# An antibody Fv against ThiS

## The starting interface

The starting design is an antibody Fv modelled against helices and loops of the thiamine biosynthesis protein ThiS from an Oceanospirillaceae bacterium.

Target sequence: MHIMLNAQPISTPDNVSLEAFLQQQSNLPDQFAIAVNQSFVAQSLYGATPLKNGDEIELLVPMQGG

Starting design: VH: EVQLVESGGGLVQPGGSLRLSCAASGFTFSNHDMHWVRQSPGKGLEWVARIDPSIGDTRYADSVKGRFTISADTSKNTAYLQMNSLRAEDTAIYYCSREKKLGPLSLDYWGQGTLVTVSS VL: DIQMTQSPILLSASVGDRVTITCRASQDNIRWVAWYQQRTNGSPRLLIYSASRLQSGVPSRFSGSRSGTDFTLTISSLQPEDEADYYCQQLSSYGGTFGAGTKVEIK

Predicted structure:
């Protein structure tokens, strides 16, 4: 299936969770927050968040700091 | 500085109960998942349980489900592990640890550990 | 669950040697692997997270890498204070799995 990550399409296996999808990505920033279809997902819930074809993931990076 | 201090370990008979505490300081407690990890001579390190203090979400290793309960009191900056129906194989040093805030998961700070011995 | 097969179990090396420890994950397409150091009578200390990222305050002689399902911790020049047990871990929101550990001894 295809997932949008910051508006870029990415091919991923079917039936993956948000956590599995994030673990497949090689270039994630050191800190980030995640929204799926404009709803924030707590880090503890990544593994309980199923993805479907066409889901829009926003990776939000806080200000680089200390 | 970040500190985690475990307490509540001791000697207990099989079938008995213990409650472990992990007192946290030096960080915003509710921002970090808290974990219990145990270490035994024959099995090394084994993850036990995790809690997200901000929403109360919990997870358990299959080996402890139904017997152990993780909880947190944000007003006391303390995580707890209630251990019931203890078995000899639960004998271990129990560590609490903090999950890194936002990003790839890892356990960035650990306490000194507290020993639990389950023996007849 | 993901199993982490760690090797070697025991490694004996001299000060200044390059040391390599490997963990193999039972599933592919994972990257959230951490490495921990535990000195005698000490608690685990995070060295590497996300396979290759150096934790703050950890000496730069420590590095991590991933090739497929193989994860490697490298100590570029072994120091006396590096005598310890080393563990890999895959951590997920459903729990975590540790390797069995590697004891590193100084000759």
């Amino acid at each position: 299936m295809h997932i949008m990550l910051n508006a870029q399409p990415i091919s991923t296996p079917d039936n993956v969770s948000l956590e599995a999808f994030l673990q497949q990505q090689s270039n994630l920033p050191d800190q980030f927050a995640i929204a799926v279809n404009q709803s924030f997902v707590a880090q503890s819930l990544y593994g309980a968040t199923p993805l479907k074809n066409g889901d829009e993931i926003e990776l939000l990076v806080p200000m680089q700091g200390g | 500085e970040v500190q985690l201090v475990e307490s509540g370990g001791g000697l207990v008979q099989p079938g008995g109960s213990l409650r472990l505490s992990c007192a946290a300081s030096g960080f915003t407690f509710s921002n970090h998942d808290m974990h219990w990890v145990r270490q035994s001579p024959g099995k090394g390190l084994e993850w036990v349980a995790r809690i997200d203090p901000s929403i109360g979400d919990t997870r358990y290793a299959d080996s402890v489900k139904g017997r152990f309960t993780i909880s947190a009191d944000t007003s006391k900056n303390t995580a707890y592990l209630q251990m019931n129906s203890l078995r000899a194989e639960d004998t271990a040093i129990y560590y609490c640890s903090r999950e890194k805030k936002l990003g790839p998961l890892s356990l960035d700070y650990w306490g000194q550990g507290t020993l639990v011995t389950v023996s007849s | 669950d993901i199993q982490m097969t760690q090797s070697p179990i025991l490694l004996s090396a001299s000060v200044g040697d390059r040391v390599t420890i490997t963990c193999r994950a039972s599933q592919d397409n994972i990257r959230w692997v951490a490495w921990y150091q535990q000195r005698t009578n000490g608690s685990p200390r995070l060295l590497i997270y996300s396979a290759s990222r150096l934790q703050s305050g950890v000496p730069s002689r420590f590095s991590g890498s991933r090739s497929g399902t193989d994860f490697t911790l490298t100590i570029s020049s072994l120091q006396p204070e590096d005598e310890a047990d080393y563990y890999c871990q895959q951590l997920s929101s459903y729990g975590g799995t540790f390797g069995a550990g590697t004891k590193v001894e100084i000759k």

All structures and outcomes here are computed predictions, with no experiment behind them. Numbering runs sequentially along each chain. Binder residues are marked heavy or light, and all others belong to the target.

Heavy CDR-H3 gathers around target Gln43, while CDR-H2 meets Ser44 and Leu45. Light CDR-L1 lies against the helix bearing Glu19 and Gln23, CDR-L2 reaches the Leu28–Asp30 loop, and CDR-L3 bridges Glu19 and Gly47.

## The Gln23 helix and the adjoining loop

Round 1 combines light p.Ile30Leu and p.Arg31Gln. The isoleucine grazes Gln23, while the arginine hydrogen-bonds with Gln23 and Gln24 and rests against Gln23, Gln25 and Ser26. The variant is predicted to bind worse than the start. No reliable pose emerges, so blaming lost arginine contacts is only a guess.

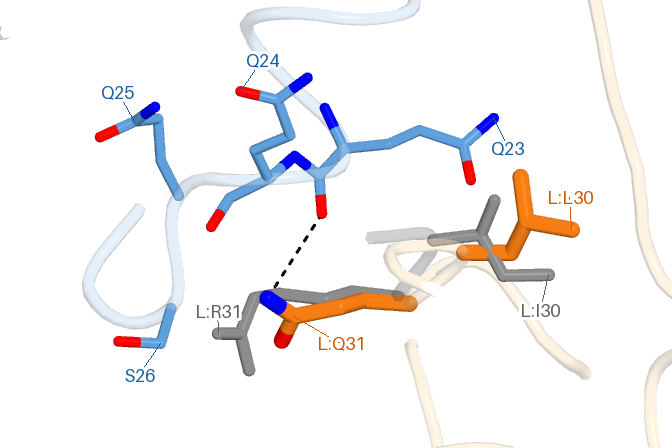
Light p.Ile30Leu and p.Arg31Gln near target Gln23–Ser26, with old side chains gray, new ones orange and target residues blue. The close-ups each come from a single predicted structure, whose polar contacts are dashed; the discussion ignores those that don't recur across predictions.

Round 2 makes light p.Arg53Tyr, replacing a salt bridge to Asp30 and hydrogen bonds to the Leu28 and Pro29 backbone. The predicted interaction is preserved, and the starting design stays. Tyrosine keeps the Leu28 bond and lies against Pro29 and Asp30, which, with new CDR-H3 contacts at Phe32 and Ala33, may offset the lost charge.

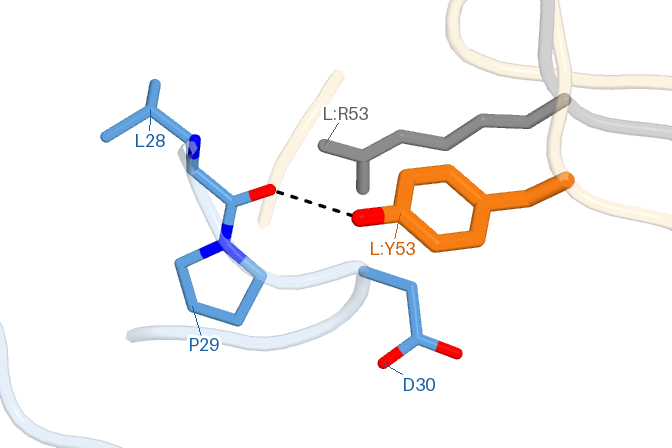
Light p.Arg53Tyr beside target Leu28, Pro29 and Asp30.

Round 3 applies light p.Asn29Thr to a residue resting on Gln24. This yields a tighter predicted binder and is carried forward. The threonine's backbone hydrogen-bonds to Gln24, perhaps because its branched side chain settles the loop differently.

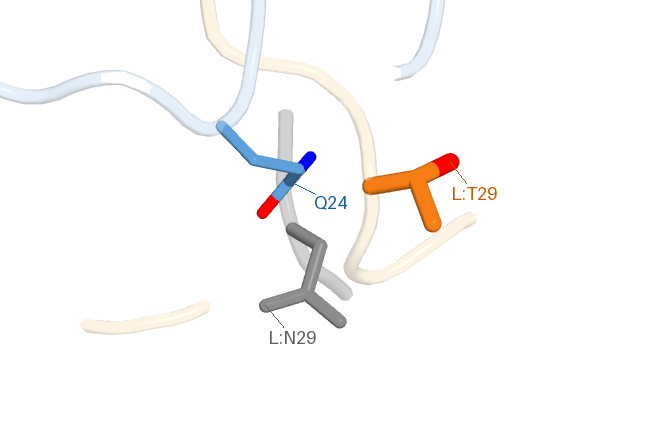
Light p.Asn29Thr beside target Gln24.

## Around Gln43 and Glu19

Round 4 pairs heavy p.Lys101Pro and p.Leu102Gly. The lysine brushes Gln31 and Gln43; the leucine contacts Phe32 and bonds to Gln43 through its backbone. The variant is predicted to bind far worse than the best design so far. It has no dependable pose; possibly this version of the loop cannot absorb the altered backbone flexibility.

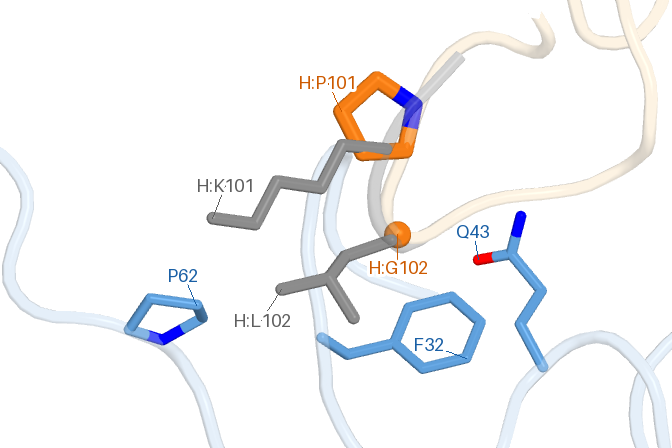
Heavy p.Lys101Pro and p.Leu102Gly laid onto the earlier pose, near target Phe32, Gln43 and Pro62.

Round 5 makes heavy p.Glu99Ser, at a hydrogen bond to Gln43, and light p.Arg53Lys, at the Leu28–Asp30 contact. Once both are made, the modelled interaction is undermined. Serine has no lasting contact, and lysine keeps Leu28 and the salt bridge but loses Pro29. Either missing hydrogen bond could be responsible.

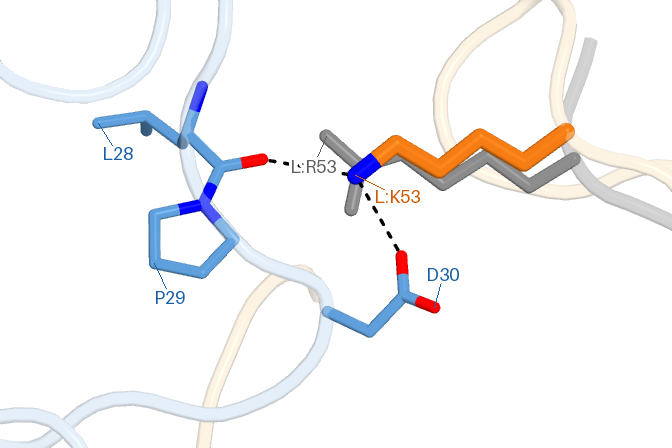
Light p.Arg53Lys beside target Leu28, Pro29 and Asp30.

Round 6 combines heavy p.Asp108Glu, which has no stable target contact to alter, with light p.Ser93Thr, where serine hydrogen-bonds to Glu19 and Gly47 and touches Ser44. The pair yields a tighter predicted binder, and both are kept. Threonine retains those contacts and adds packing against Glu19, while the glutamate stays unengaged. The added methyl is a plausible cause, but neither mutation is tested alone.

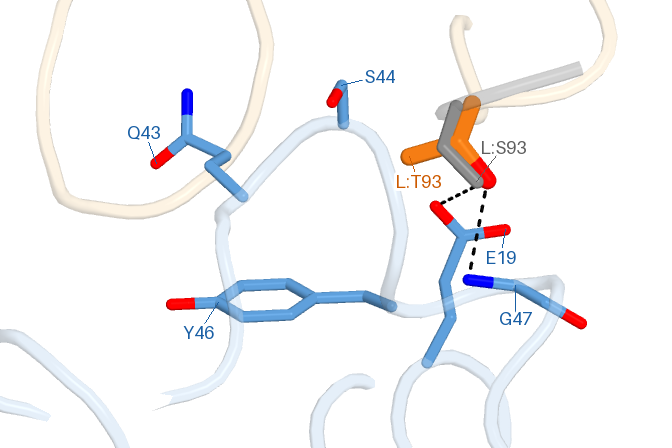
Light p.Ser93Thr among target Glu19, Ser44 and Gly47.

Round 7 makes heavy p.Leu105Pro and light p.Gly95Ser. The leucine leans on Gln43, and the glycine has no regular partner. The variant is a better predicted binder, and both mutations carry forward. Proline only skims Gln43 and serine gains no contact, so contacts do not explain the gain; stiffer loops might.

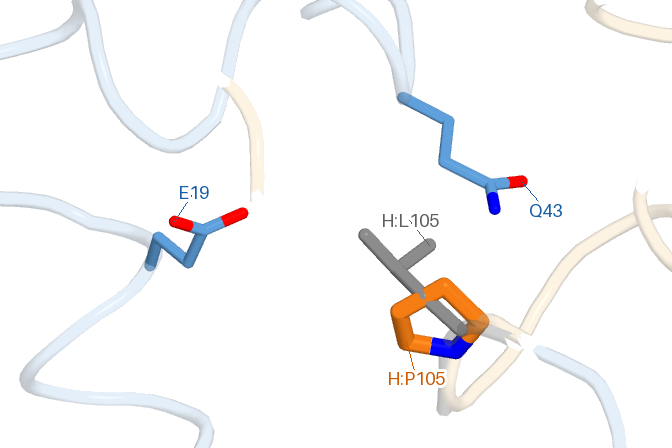
Heavy p.Leu105Pro near target Glu19 and Gln43.

## The CDR-H3 tip at Gln31 and Phe32

Round 8 applies heavy p.Lys101Pro and p.Leu102Gly to the updated design. The lysine grazes Gln31 and Gln43, while the leucine covers Gln31 and Phe32 and bonds to Gln43. This time the predicted interaction is preserved, though the pair is not adopted. Proline remains peripheral, and glycine keeps the Gln43 bond while pairing with the Phe32 backbone. The contrast with round 4 suggests that the intervening mutations make the loop more tolerant.

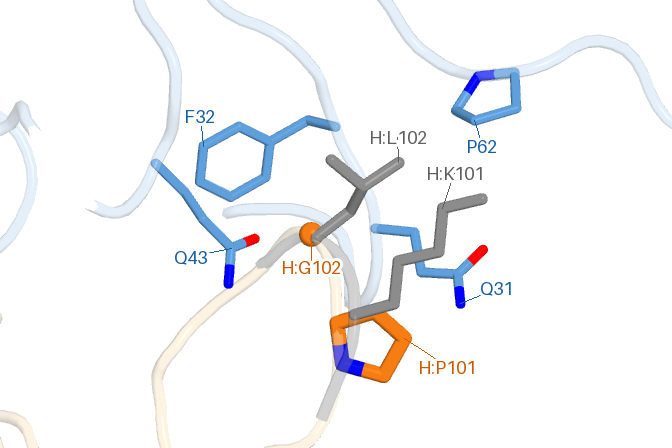
Heavy p.Lys101Pro and p.Leu102Gly near target Gln31, Phe32 and Gln43.

Round 9 introduces heavy p.Gly103Glu and p.Pro104Arg. The glycine's backbone bonds to Gln43, and the proline sits on Phe32. The pair yields a far looser predicted binder. Glutamate turns to Gln31, arginine reaches the Leu28 and Pro29 backbone, and heavy Leu102 loses its packing. The long side chains probably pull the tip out of its seat.

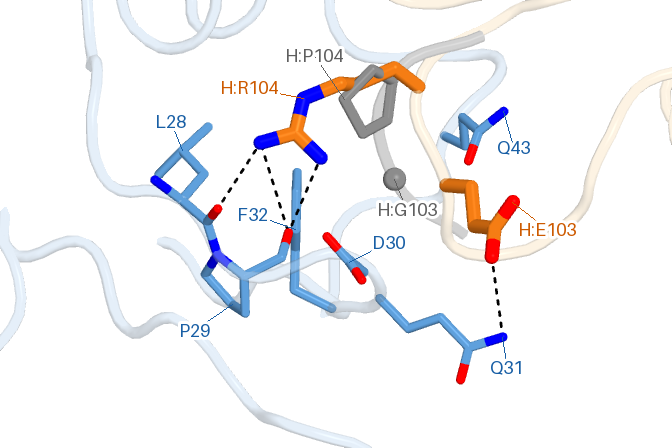
Heavy p.Gly103Glu and p.Pro104Arg near target Leu28–Phe32 and Gln43.

Round 10 isolates heavy p.Leu102Gly, removing the side chain lying on Gln31 and Phe32. The variant is predicted to bind about as well as the best design so far, which stands. The Gln43 bond survives, and a backbone hydrogen bond with Phe32 apparently compensates for the lost packing.

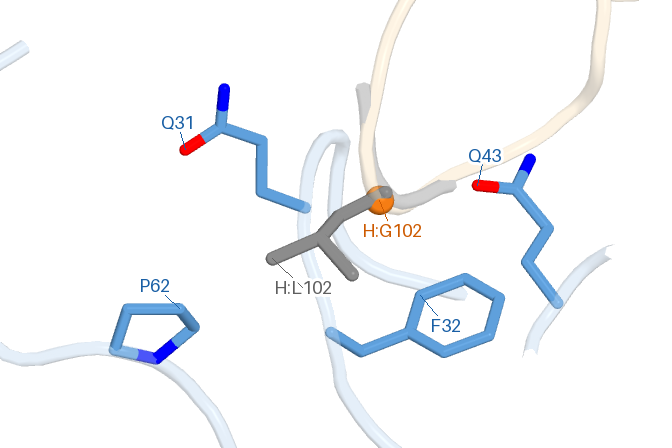
Heavy p.Leu102Gly near target Gln31, Phe32 and Gln43.

Round 11 isolates heavy p.Lys101Pro, where lysine brushes Gln31 and Gln43. Once it is made, the computed interaction is preserved, and the design stays unchanged. Proline touches the same residues just as lightly, suggesting that this side chain contributes little.

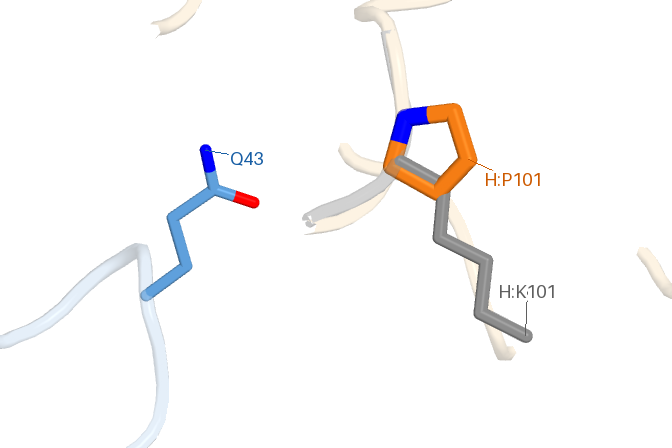
Heavy p.Lys101Pro near target Gln43.

## Across the helices and the Asp30 loop

Round 12 combines light p.Thr29Val and p.Ser92Asp. By now the threonine only skims Gln23 and Gln24, as the serine does Glu19. The pair yields an equivalent predicted binder and is not kept. Valine meets Ala20 and bonds to Gln24 through its backbone, while aspartate puts a negative charge near Glu19. Added contact and repulsion may cancel.

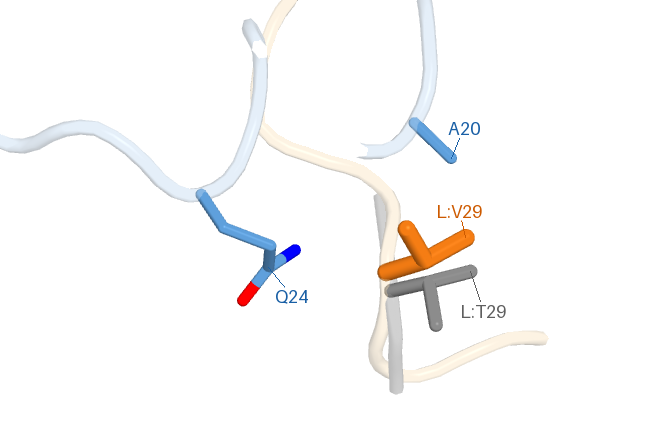
Light p.Thr29Val beside target Ala20 and Gln24.

Round 13 makes heavy p.Leu102Phe and p.Pro104Gly. Both old residues rest on Phe32, and the leucine also engages Gln31 and Gln43. The variant is a far worse predicted binder. Phenylalanine spreads across Gln31–Ala33 and Pro62, and glycine takes over the Gln43 bond, but heavy Asp57 and light Tyr49 and Arg53 each lose a contact. A bulkier, more flexible tip may shift the whole Fv.

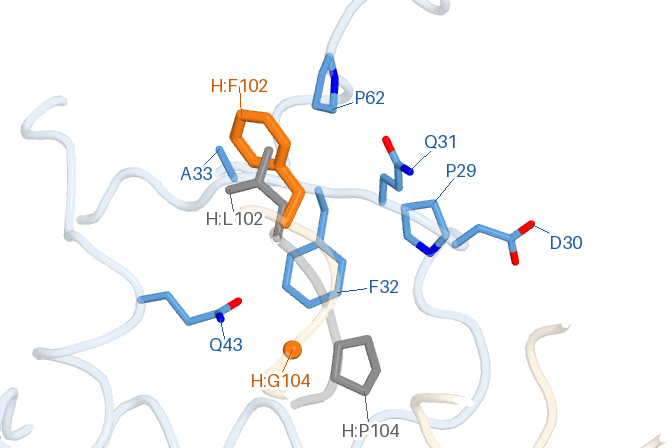
Heavy p.Leu102Phe and p.Pro104Gly near target Pro29–Ala33, Gln43 and Pro62.

Round 14 pairs heavy p.Asp57Asn with light p.Tyr49Ala. The aspartate touches Leu45, and the framework tyrosine lies against Asp30 and hydrogen-bonds to it. With both made, the predicted interaction is weakened. Asparagine bonds to Ser44 and alanine loses touch with the target. Although heavy Lys100 gains a salt bridge to Asp30, it may not replace the tyrosine.

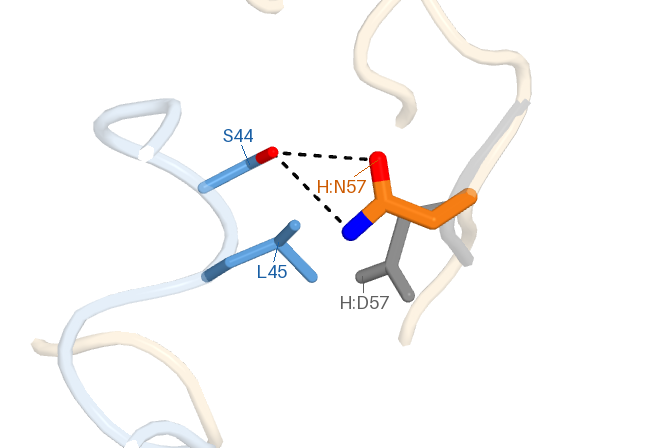
Heavy p.Asp57Asn beside target Ser44 and Leu45.

Round 15 applies heavy p.Gly103Met and light p.Thr93Gln. The glycine bonds to Gln43, and the threonine links Glu19 and Gly47. Together they yield a far looser predicted binder. There is no trustworthy pose to inspect, but either longer side chain could crowd its site.

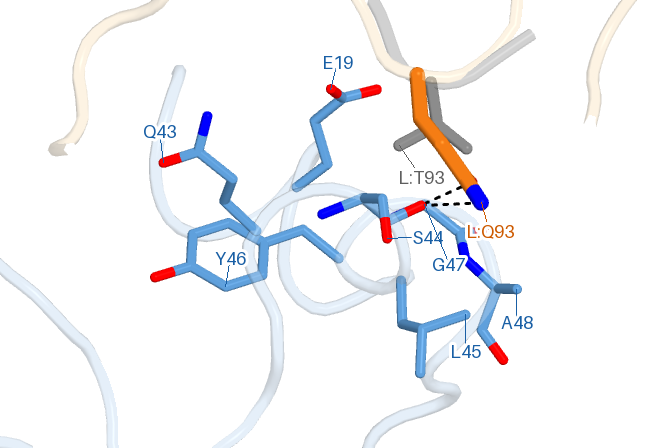
Light p.Thr93Gln near target Glu19 and Gln43–Ala48.

Round 16 makes heavy p.Lys100Trp, where lysine grazes Gln43, and light p.Thr93Tyr, at the link between Glu19 and Gly47. The variant is predicted to bind far worse. Tryptophan gains Gln31 packing and a backbone bond to Gln43. Tyrosine covers Gly47 and Ala48 but keeps only its backbone hydrogen bond to Glu19. Losing threonine's other bonds is a likely cost, though the tryptophan may contribute.

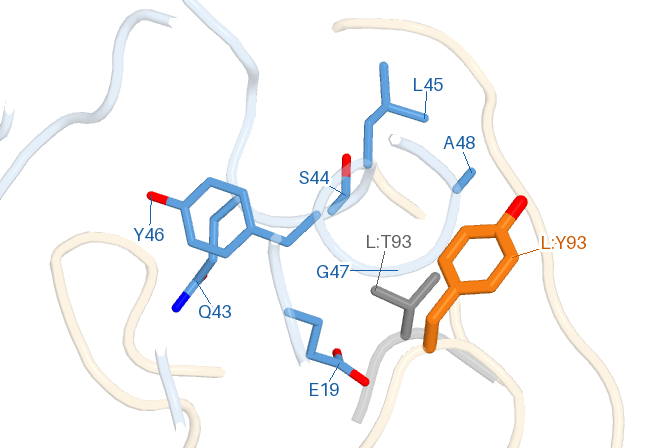
Light p.Thr93Tyr near target Glu19 and Gln43–Ala48.

## The whole interface

The best design overall comes from round 7 and carries heavy p.Leu105Pro and p.Asp108Glu with light p.Asn29Thr, p.Ser93Thr and p.Gly95Ser. It is predicted to bind far better than the start, with moderate confidence in the modelled interface.

Final design: VH: EVQLVESGGGLVQPGGSLRLSCAASGFTFSNHDMHWVRQSPGKGLEWVARIDPSIGDTRYADSVKGRFTISADTSKNTAYLQMNSLRAEDTAIYYCSREKKLGPPSLEYWGQGTLVTVSS VL: DIQMTQSPILLSASVGDRVTITCRASQDTIRWVAWYQQRTNGSPRLLIYSASRLQSGVPSRFSGSRSGTDFTLTISSLQPEDEADYYCQQLSTYSGTFGAGTKVEIK

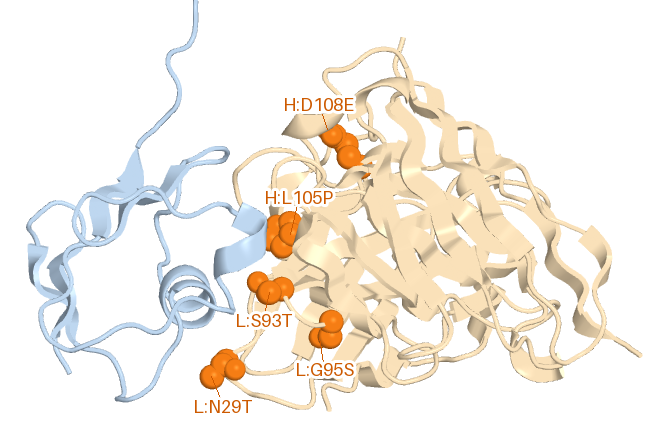
The final complex, with the target pale blue, the binder pale orange and side chains that differ from the start as orange spheres.

The predictions favor a small hydroxyl residue at light 93, threonine in the best design, between Glu19 and Gly47. They favor light Arg31 and Trp32 on the Gln23 helix, light Tyr49 at Asp30, and arginine or tyrosine at light 53. On the heavy chain, Asp52, Ile55 and Asp57 cover target Ser44 and Leu45, Glu99 and the Gly103 backbone hold target Gln43, and Pro104 meets target Phe32. Proline at heavy 101 and glycine at heavy 102 are tolerated together only in the later design.

The changes to avoid, all seen in paired mutations, are large side chains at light 93 or heavy 103, replacement of heavy Pro104, and shortening of heavy Glu99 or light Tyr49. Extra local contacts do not improve predicted binding in these variants when established ones are lost.